The target is a phosphopantetheine-binding protein from Paenibacillus, or possibly one domain of it: MGNVEQIVLNSYRKVLEDSGRDTNVSLDVVIGRNTGLDSLGLVNLMVEIEEALDITLESVLIEIRQSIMLFELVPLVERALKESMS

The starting binder is a nanobody (VHH): QVQLVESGGGLVQAGDSLRLSCAASGLTSSPYAMGWFRQAPGREREFVASIRWDGTSSYGTDSVKGRFAISRDNAKNTMYLQMNSLKPEDTAVYYCAAVVFTSSGGAKSYWGQGTQVTVSS

The two are predicted to dock like this:
């Protein structure tokens, strides 16, 4: 599991924990209300990832909002991280 | 070019059924997952149902579960949503979506343009 993959998973678990949900999860989930990732949940997830990596996700925000499955965020975050290192 | 085209929407009365179809074209491989989302005026888009390549399905809320059934025909790259016992609150534009793995190991999402479902009391 890559470093970004683990950070996204850990960030998701934090969002779930803060909202009182079960944290026994994987990234193979649909982004939606039933998985804790309604609009607010997704914003909170992005904030957690930004804080963990000390980056901004603004360059990939539209693609994040168009994602269906949570694992789709991993390559998007990786791209944003790579952009921050240049 | 990849296109997802929804069909089967329309105006019906409460208690009626509709079957939505989503045909995918231009794909080089079968989608990992396909799904239905809906958006009513002034509301955020919400997840309705999804189905993975192996037929595993998931539903967005308890009110949808038991009334709606998702299925897919992998040979035709087509997904269906059977909607039974329709209620006025099901009124929305219904969008289909698909996730496809790329040859480089990444994933890409595609969205249709939507089909209107209107349920009158």
């Amino acid at each position: 599991m890559g470093n970004v993959e683990q950070i996204v998973l850990n960030s998701y678990r934090k969002v779930l924990e803060d909202s009182g949900r079960d944290t026994n999860v994987s990234l193979d989930v649909v982004i939606g209300r039933n998985t804790g990732l309604d609009s607010l949940g997704l914003v909170n997830l992005m904030v957690e990832i930004e804080e963990a990596l000390d980056i901004t996700l603004e360059s990939v925000l539209i693609e994040i909002r168009q994602s269906i499955m949570l694992f789709e965020l991993v390559p998007l975050v990786e791209r944003a991280l790579k952009e921050s290192m240049s | 070019q990849v296109q997802l085209v929804e069909s089967g929407g329309g105006l019906v009365q409460a208690g009626d059924s509709l079957r939505l179809s989503c045909a995918a074209s231009g794909l080089t491989s079968s989608p990992y997952a396909m799904g239905w989302f809906r958006q009513a005026p002034g509301r955020e888009r919400e997840f309705v149902a999804s189905i993975r390549w192996d037929g595993t399905s998931s539903y967005g809320t308890d009110s949808v579960k038991g009334r709606f059934a998702i299925s897919r025909d992998n040979a035709k790259n087509t997904m269906y949503l059977q909607m039974n016992s329709l209620k006025p609150e099901d009124t929305a534009v219904y969008y289909c979506a698909a996730v496809v793995f790329t040859s480089s190991g990444g994933a890409k999402s595609y969205w249709g343009q939507g089909t209107q479902v209107t349920v009158s009391s």

The site combines the target's loop residues Asp28, Val30, Arg33, Asn34, Ile68 and Met69 with its helical residues Arg65, Gln66, Phe71 and Glu72, so hydrophobic side chains lie close to charged ones. The nanobody meets it with all three CDRs and part of its framework. Numbering runs sequentially along each chain and follows no antibody scheme.

All structures and binding effects here are computed, and none has been measured. Each step is made on the working design, the best so far, and is compared with it.

The first step is Ala107→Ser in CDR3, where the alanine rests against the target's Phe71. Predicted binding is weaker, and the variant has no reliable placement on the target. A hydroxyl may suit this aromatic neighbor less well than a plain methyl group does. Alanine stays.

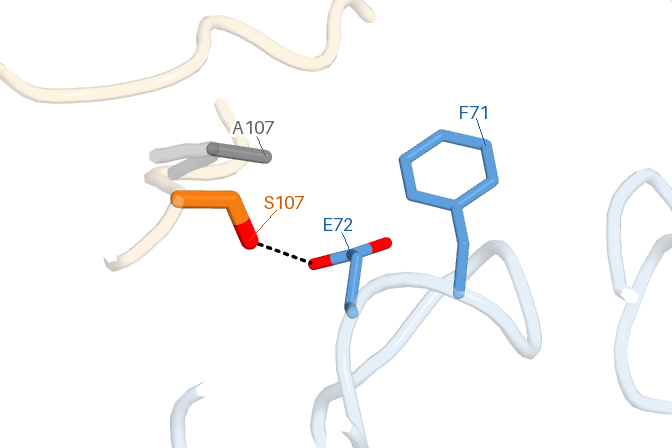
Ala107→Ser near the target's Phe71 and Glu72, with the old side chain in gray, the new one in orange and target residues in blue. The close-ups each come from a single predicted structure, whose polar contacts are dashed; some don't hold up in repeat predictions, and the text doesn't count them.

Next comes Ala97→Lys, at a CDR3 position that packs against the target's Ile68. The substitution is predicted to be very harmful, and the model cannot settle on a complex. In this setting, a long, charged side chain probably struggles to fit where a methyl group sat.

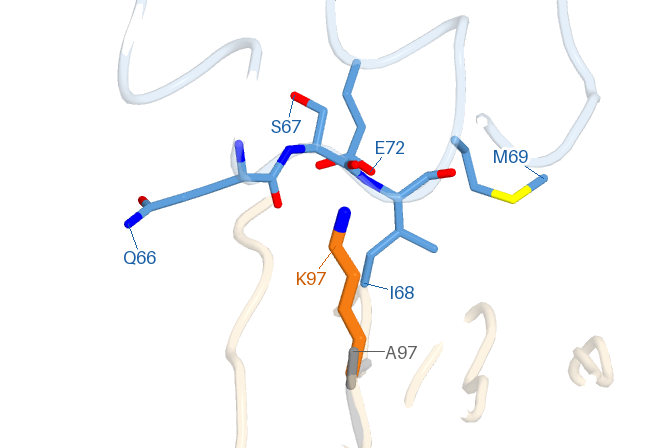
Ala97→Lys overlaid on the earlier pose, with the target's Gln66, Ile68 and Glu72.

Tyr32→Ser and Ala97→Asp are tried together. Tyr32, in CDR1, hydrogen-bonds to the target's Asp28 and lies against its Phe71, while Ala97 meets Ile68. Predicted binding is much weaker, with no trustworthy arrangement of the chains. Losing the ring could be responsible, as could placing an acid near the target's Ile68 and Glu72.

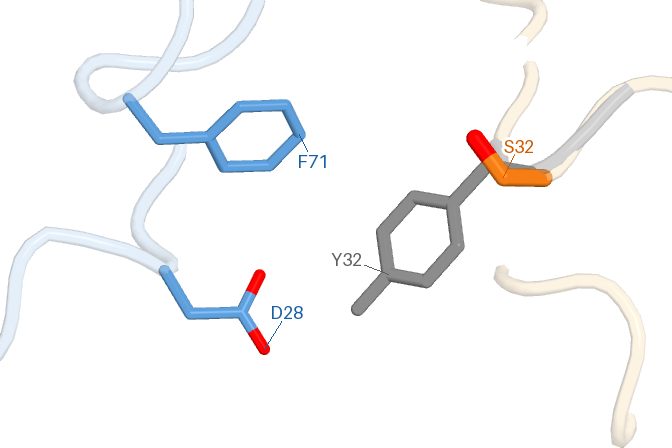
Tyr32→Ser overlaid on the earlier pose, with the target's Asp28 and Phe71.

Val99→Lys changes a CDR3 residue that sits against the target's Ile68, Phe71 and Glu72. This is predicted to do considerable harm, leaving the binding geometry uncertain. Although lysine could in principle pair with Glu72, the compact, hydrophobic valine seems better suited to the space beside Ile68 and Phe71.

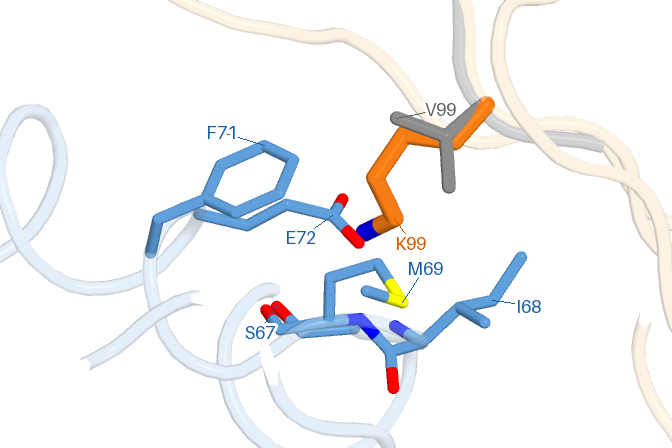
Val99→Lys overlaid on the earlier pose, with the target's Ile68, Phe71 and Glu72.

The following step pairs Ala98→Leu with Ser109→Gly, both in CDR3. Ala98 only grazes the target's Ile68, whereas Ser109 packs against it and hydrogen-bonds to Glu72. The pair is predicted to be very harmful, and no dependable complex emerges. Leucine may crowd the loop, and glycine gives up the hydroxyl and adds flexibility, but their effects cannot be separated.

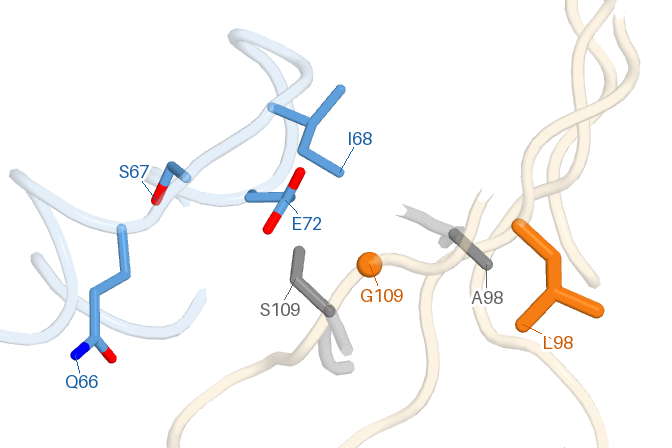
Ala98→Leu and Ser109→Gly, with the target's Gln66, Ile68 and Glu72.

Phe101→Ala removes a CDR3 ring that leans on the target's Phe71. The result is weaker predicted binding and an unresolved placement. Alanine is probably too short to cover Phe71. The starting sequence remains the working design.

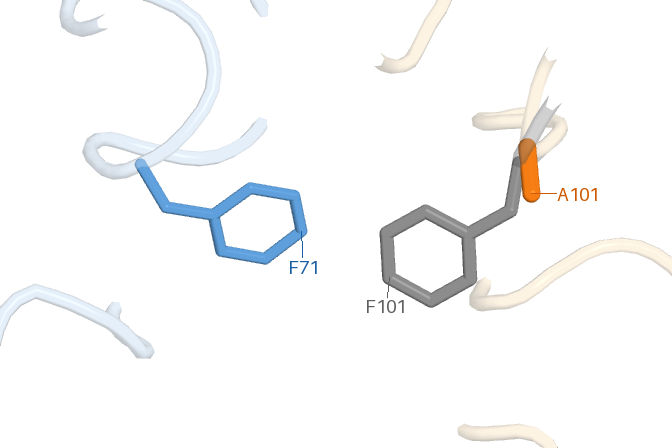
Phe101→Ala overlaid on the earlier pose, with the target's Phe71.

In CDR2, Arg52→Lys replaces a residue that forms a salt bridge with the target's Asp28 and hydrogen-bonds to its backbone. The substitution is predicted to be helpful and is carried forward. Lysine keeps the salt bridge without the backbone bond, which suggests that the charge pairing is the more important part. The contacts do not explain the gain itself.

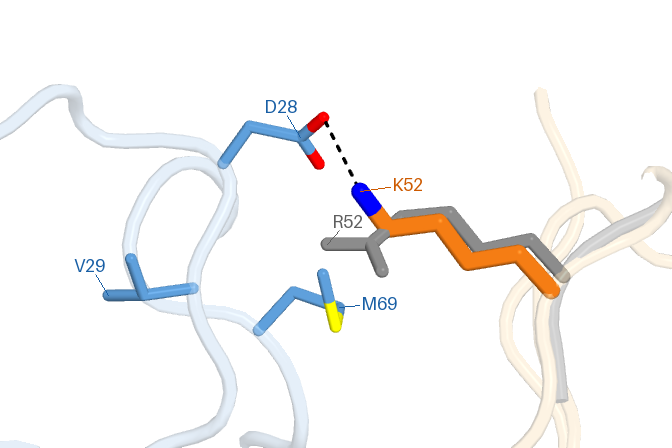
Arg52→Lys, with the target's Asp28, Val29 and Met69.

Ala33→Val enlarges a CDR1 residue that just brushes the target's Met69. Predicted binding is much stronger, and Val33 joins the working design. Valine packs properly against Met69, probably filling hydrophobic space that alanine left open. Elsewhere, the binder's Phe47 and Thr61 gain contact with the target's Gly32 and Arg33, respectively, while its Ala107 eases away from Phe71.

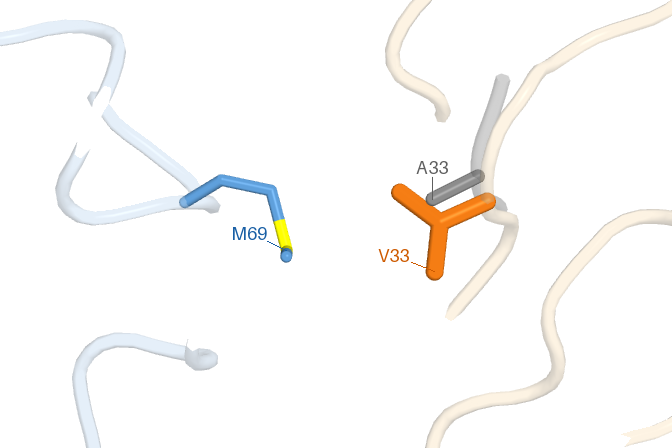
Ala33→Val, with the target's Met69.

Phe101→Arg puts a long, charged side chain in place of the ring that lies on the target's Phe71. It is predicted to be very harmful. Arginine still packs against Phe71, but the binder's Phe47 and Thr61 lose their new contacts with Gly32 and Arg33. The cost may come from a change in how the whole nanobody sits.

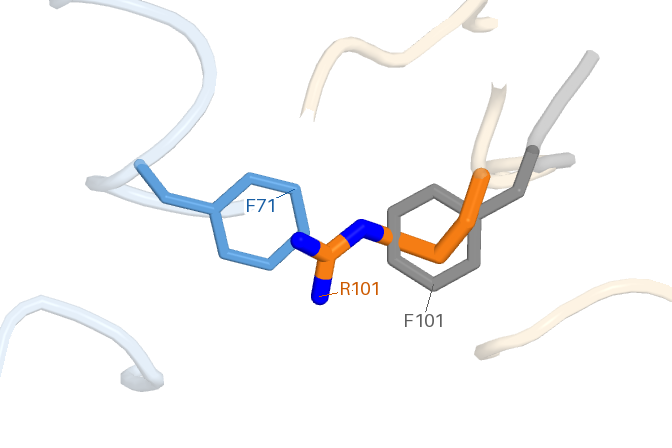
Phe101→Arg, with the target's Phe71.

Phe101→Arg is then combined with Ala107→Ser. The phenylalanine packs against the target's Phe71, which the alanine now only skims. Again, predicted binding is much weaker. Arg101 stays on Phe71 and Ser107 lightly touches Phe71 and Glu72, while the binder's Phe47 loses the target's Gly32 and its Trp111 stops packing against Gln66. Serine does not rescue the arginine, and neither is kept.

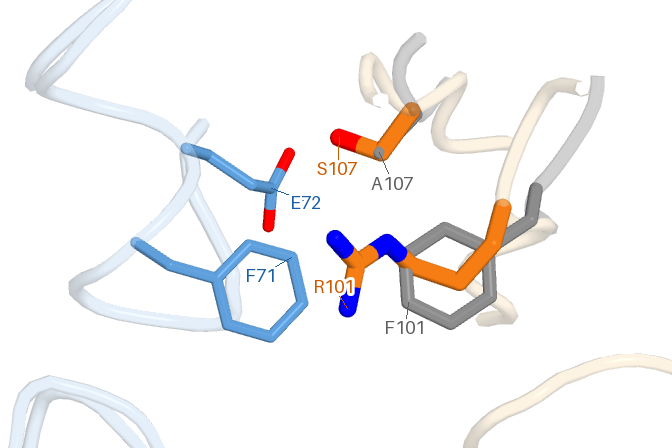
Phe101→Arg and Ala107→Ser, with the target's Phe71 and Glu72.

Tyr110→Trp enlarges a CDR3 residue that has only glancing contact with the target's Ile68. The prediction is that it is harmful. Tryptophan gets no better hold on Ile68, and the binder's Thr61 loses contact with the target's Arg33. The extra bulk appears to add no useful packing.

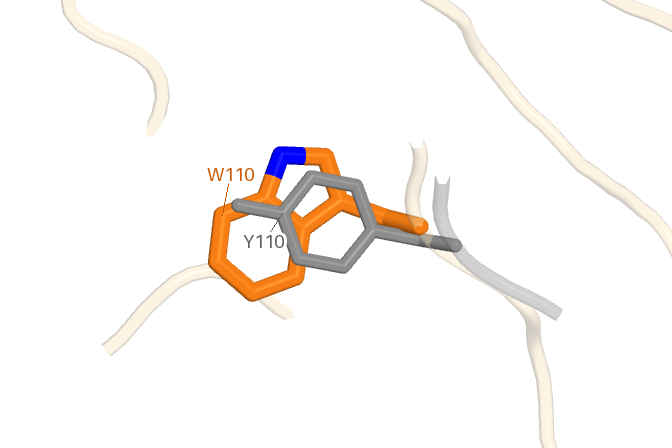
Tyr110→Trp, with no target residue close enough to be drawn.

Ala97→Lys returns, now alongside Lys52 and Val33, with the alanine still set against the target's Ile68. Predicted binding is much weaker, and the nanobody again lacks a convincing position. Those earlier gains do not seem enough to accommodate lysine here.

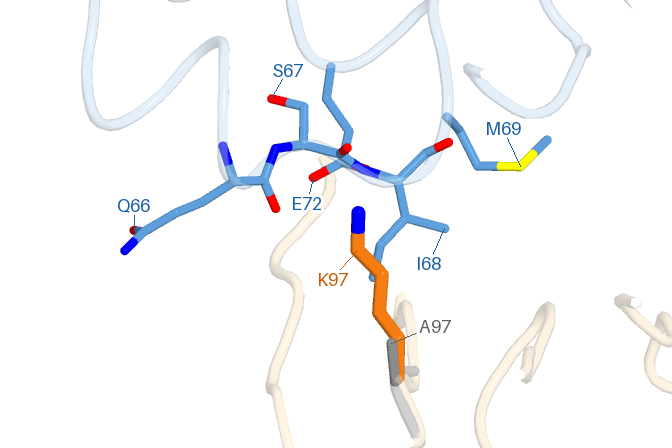
Ala97→Lys overlaid on the earlier pose, with the target's Gln66, Ile68 and Glu72.

Tyr32→Ser is tried alone. The tyrosine hydrogen-bonds to the target's Asp28 and packs against both Asp28 and Phe71. The substitution is predicted to be very harmful, with no well-defined complex. Serine retains a hydroxyl but probably lacks the reach to deliver it to Asp28, and it has no ring to offer Phe71.

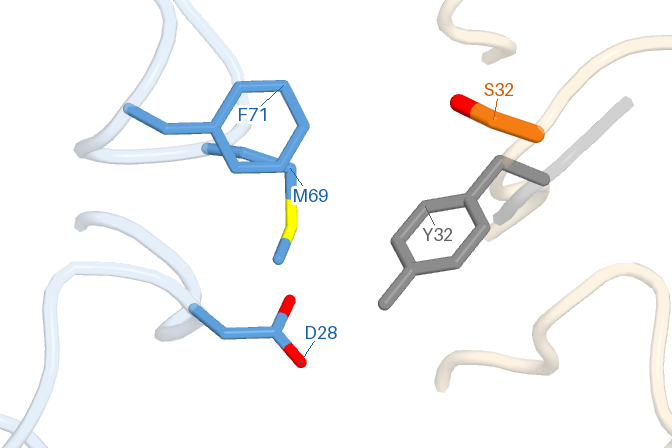
Tyr32→Ser, with the target's Asp28, Met69 and Phe71.

The next step combines Ala97→Lys and Phe101→Arg, replacing residues that pack against the target's Ile68 and Phe71, respectively. Together they are predicted to be helpful, although each alone was very harmful on this same background. Both enter the working design.

The nanobody shifts on the target. Lys97 packs against Ile68, hydrogen-bonds to the backbone of Gln66 and forms a salt bridge with Glu72, while Arg101 lies against Phe71. The binder's Val33 and Ser50 gain contact with Ile68, and its Phe37 with Gln66, while its Phe47 leaves the target's Val30, Gly32 and Asn34. The pair probably favors a position in which lysine's hydrocarbon stem covers Ile68 and its charged tip finds polar partners. The contacts do not show why this requires Arg101.

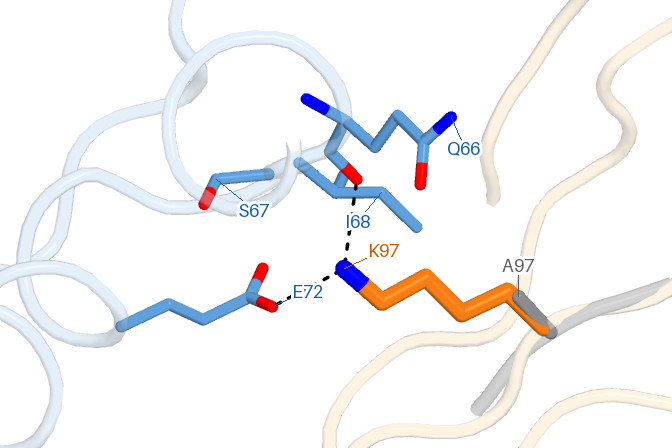
Ala97→Lys with the earlier binder overlaid on the new pose, beside the target's Gln66, Ile68 and Glu72.

Lys52→Arg restores the original residue where lysine forms a salt bridge with the target's Asp28. This is predicted to be harmless, though it brings no clear gain. Arginine makes the same bridge, so lysine's earlier advantage seems to depend on its surroundings. Lys52 is retained.

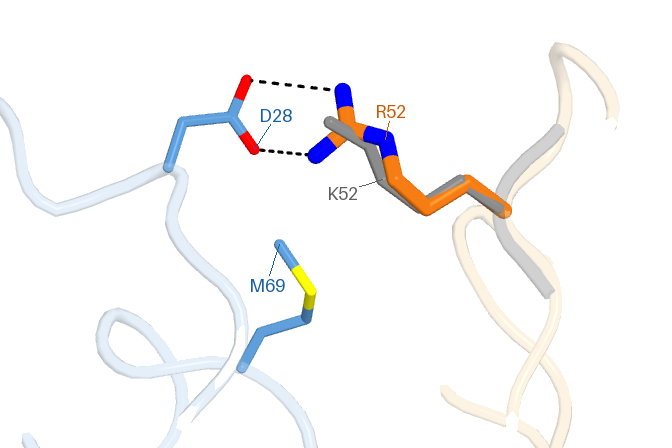
Lys52→Arg, with the target's Asp28 and Met69.

Lys108→Tyr alters a CDR3 residue with no lasting contact with the target. Predicted binding is essentially unchanged. Tyrosine finds no steady partner either, which likely explains why such different side chains are tolerated. The working design keeps lysine.

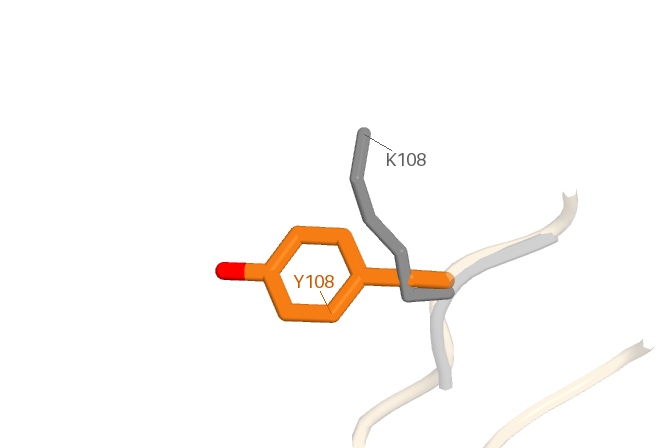
Lys108→Tyr, with no target residue close enough to be drawn.

Tyr32→His and Gly35→Asn change CDR1 together. Tyr32 engages the target's Asp28 and Phe71, and Gly35 sits at the fringe of Ile68. Predicted binding is much weaker, and the placement becomes unreliable. Histidine may be too short to do the tyrosine's job, or asparagine may crowd a spot that held no side chain.

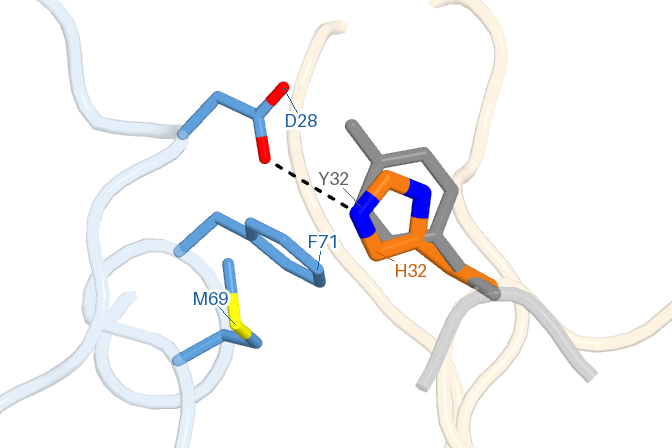
Tyr32→His, with the target's Asp28, Met69 and Phe71.

Val33→Pro is paired with Gly35→Asp. The valine packs against the target's Ile68 and Met69, and the glycine makes only faint contact with Ile68. The combination is predicted to be very harmful and yields no credible complex. Proline could distort the backbone, and aspartate would bring charge near a hydrophobic surface; either or both may be responsible.

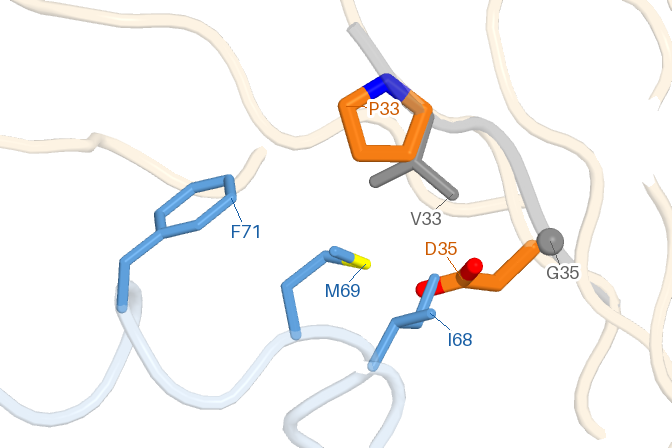
Val33→Pro and Gly35→Asp overlaid on the earlier pose, with the target's Ile68, Met69 and Phe71.

Tyr32→His is also tried with Arg101→Phe. Both outgoing residues rest on the target's Phe71, and the tyrosine also packs against and hydrogen-bonds to Asp28. Much weaker binding is predicted, with the docking left in doubt. Restoring Phe101 leaves Lys97 without its arginine, a combination that fared badly before, so the loss cannot be assigned to histidine alone. Neither substitution is kept.

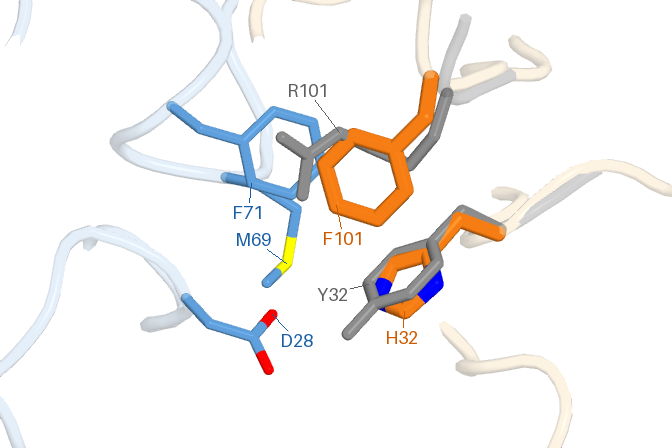
Tyr32→His and Arg101→Phe overlaid on the earlier pose, with the target's Asp28, Met69 and Phe71.

The best design overall carries Ala33→Val, Arg52→Lys, Ala97→Lys and Phe101→Arg. It has a confidently modelled interface and much stronger predicted binding than the starting nanobody.

Its sequence is: QVQLVESGGGLVQAGDSLRLSCAASGLTSSPYVMGWFRQAPGREREFVASIKWDGTSSYGTDSVKGRFAISRDNAKNTMYLQMNSLKPEDTAVYYCKAVVRTSSGGAKSYWGQGTQVTVSS

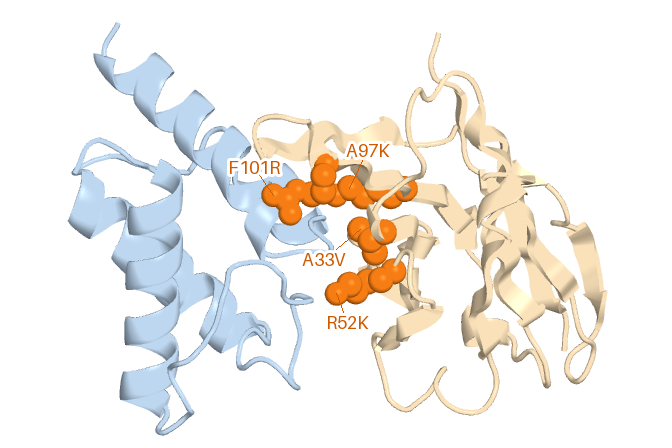
The final complex, with the target in pale blue, the binder in pale orange and side chains that differ from the start as orange spheres.

For this target, the predictions favor close packing over Ile68, Met69 and Phe71, surrounded by complementary polar groups. On the binder, that means a compact hydrophobic residue such as valine at 33 for Met69 and Ile68, and valine at 99 and alanine at 107 beside Phe71. The target's Asp28 is best served by tyrosine at 32, which also reaches Phe71, and by a positive charge at 52, where lysine is at least as good as arginine.

Lys97 and Arg101 are favored as a pair, with lysine engaging the target's Gln66, Ile68 and Glu72 and arginine covering Phe71. The framework contributes too: the binder's Phe37, Phe47 and Trp111 pack around Gln66 and Ile68, and its Glu44 and Asp62 form salt bridges with the target's Arg65 and Arg33, respectively, although none of these was varied.

The predictions argue against introducing Lys97 or Arg101 alone, shrinking Tyr32 or Phe101, putting lysine at 99 or serine at 107, and enlarging Tyr110. Substitutions at 35, 98 and 109 appeared only in harmful pairs, so their individual effects remain open, while position 108 looks tolerant of change.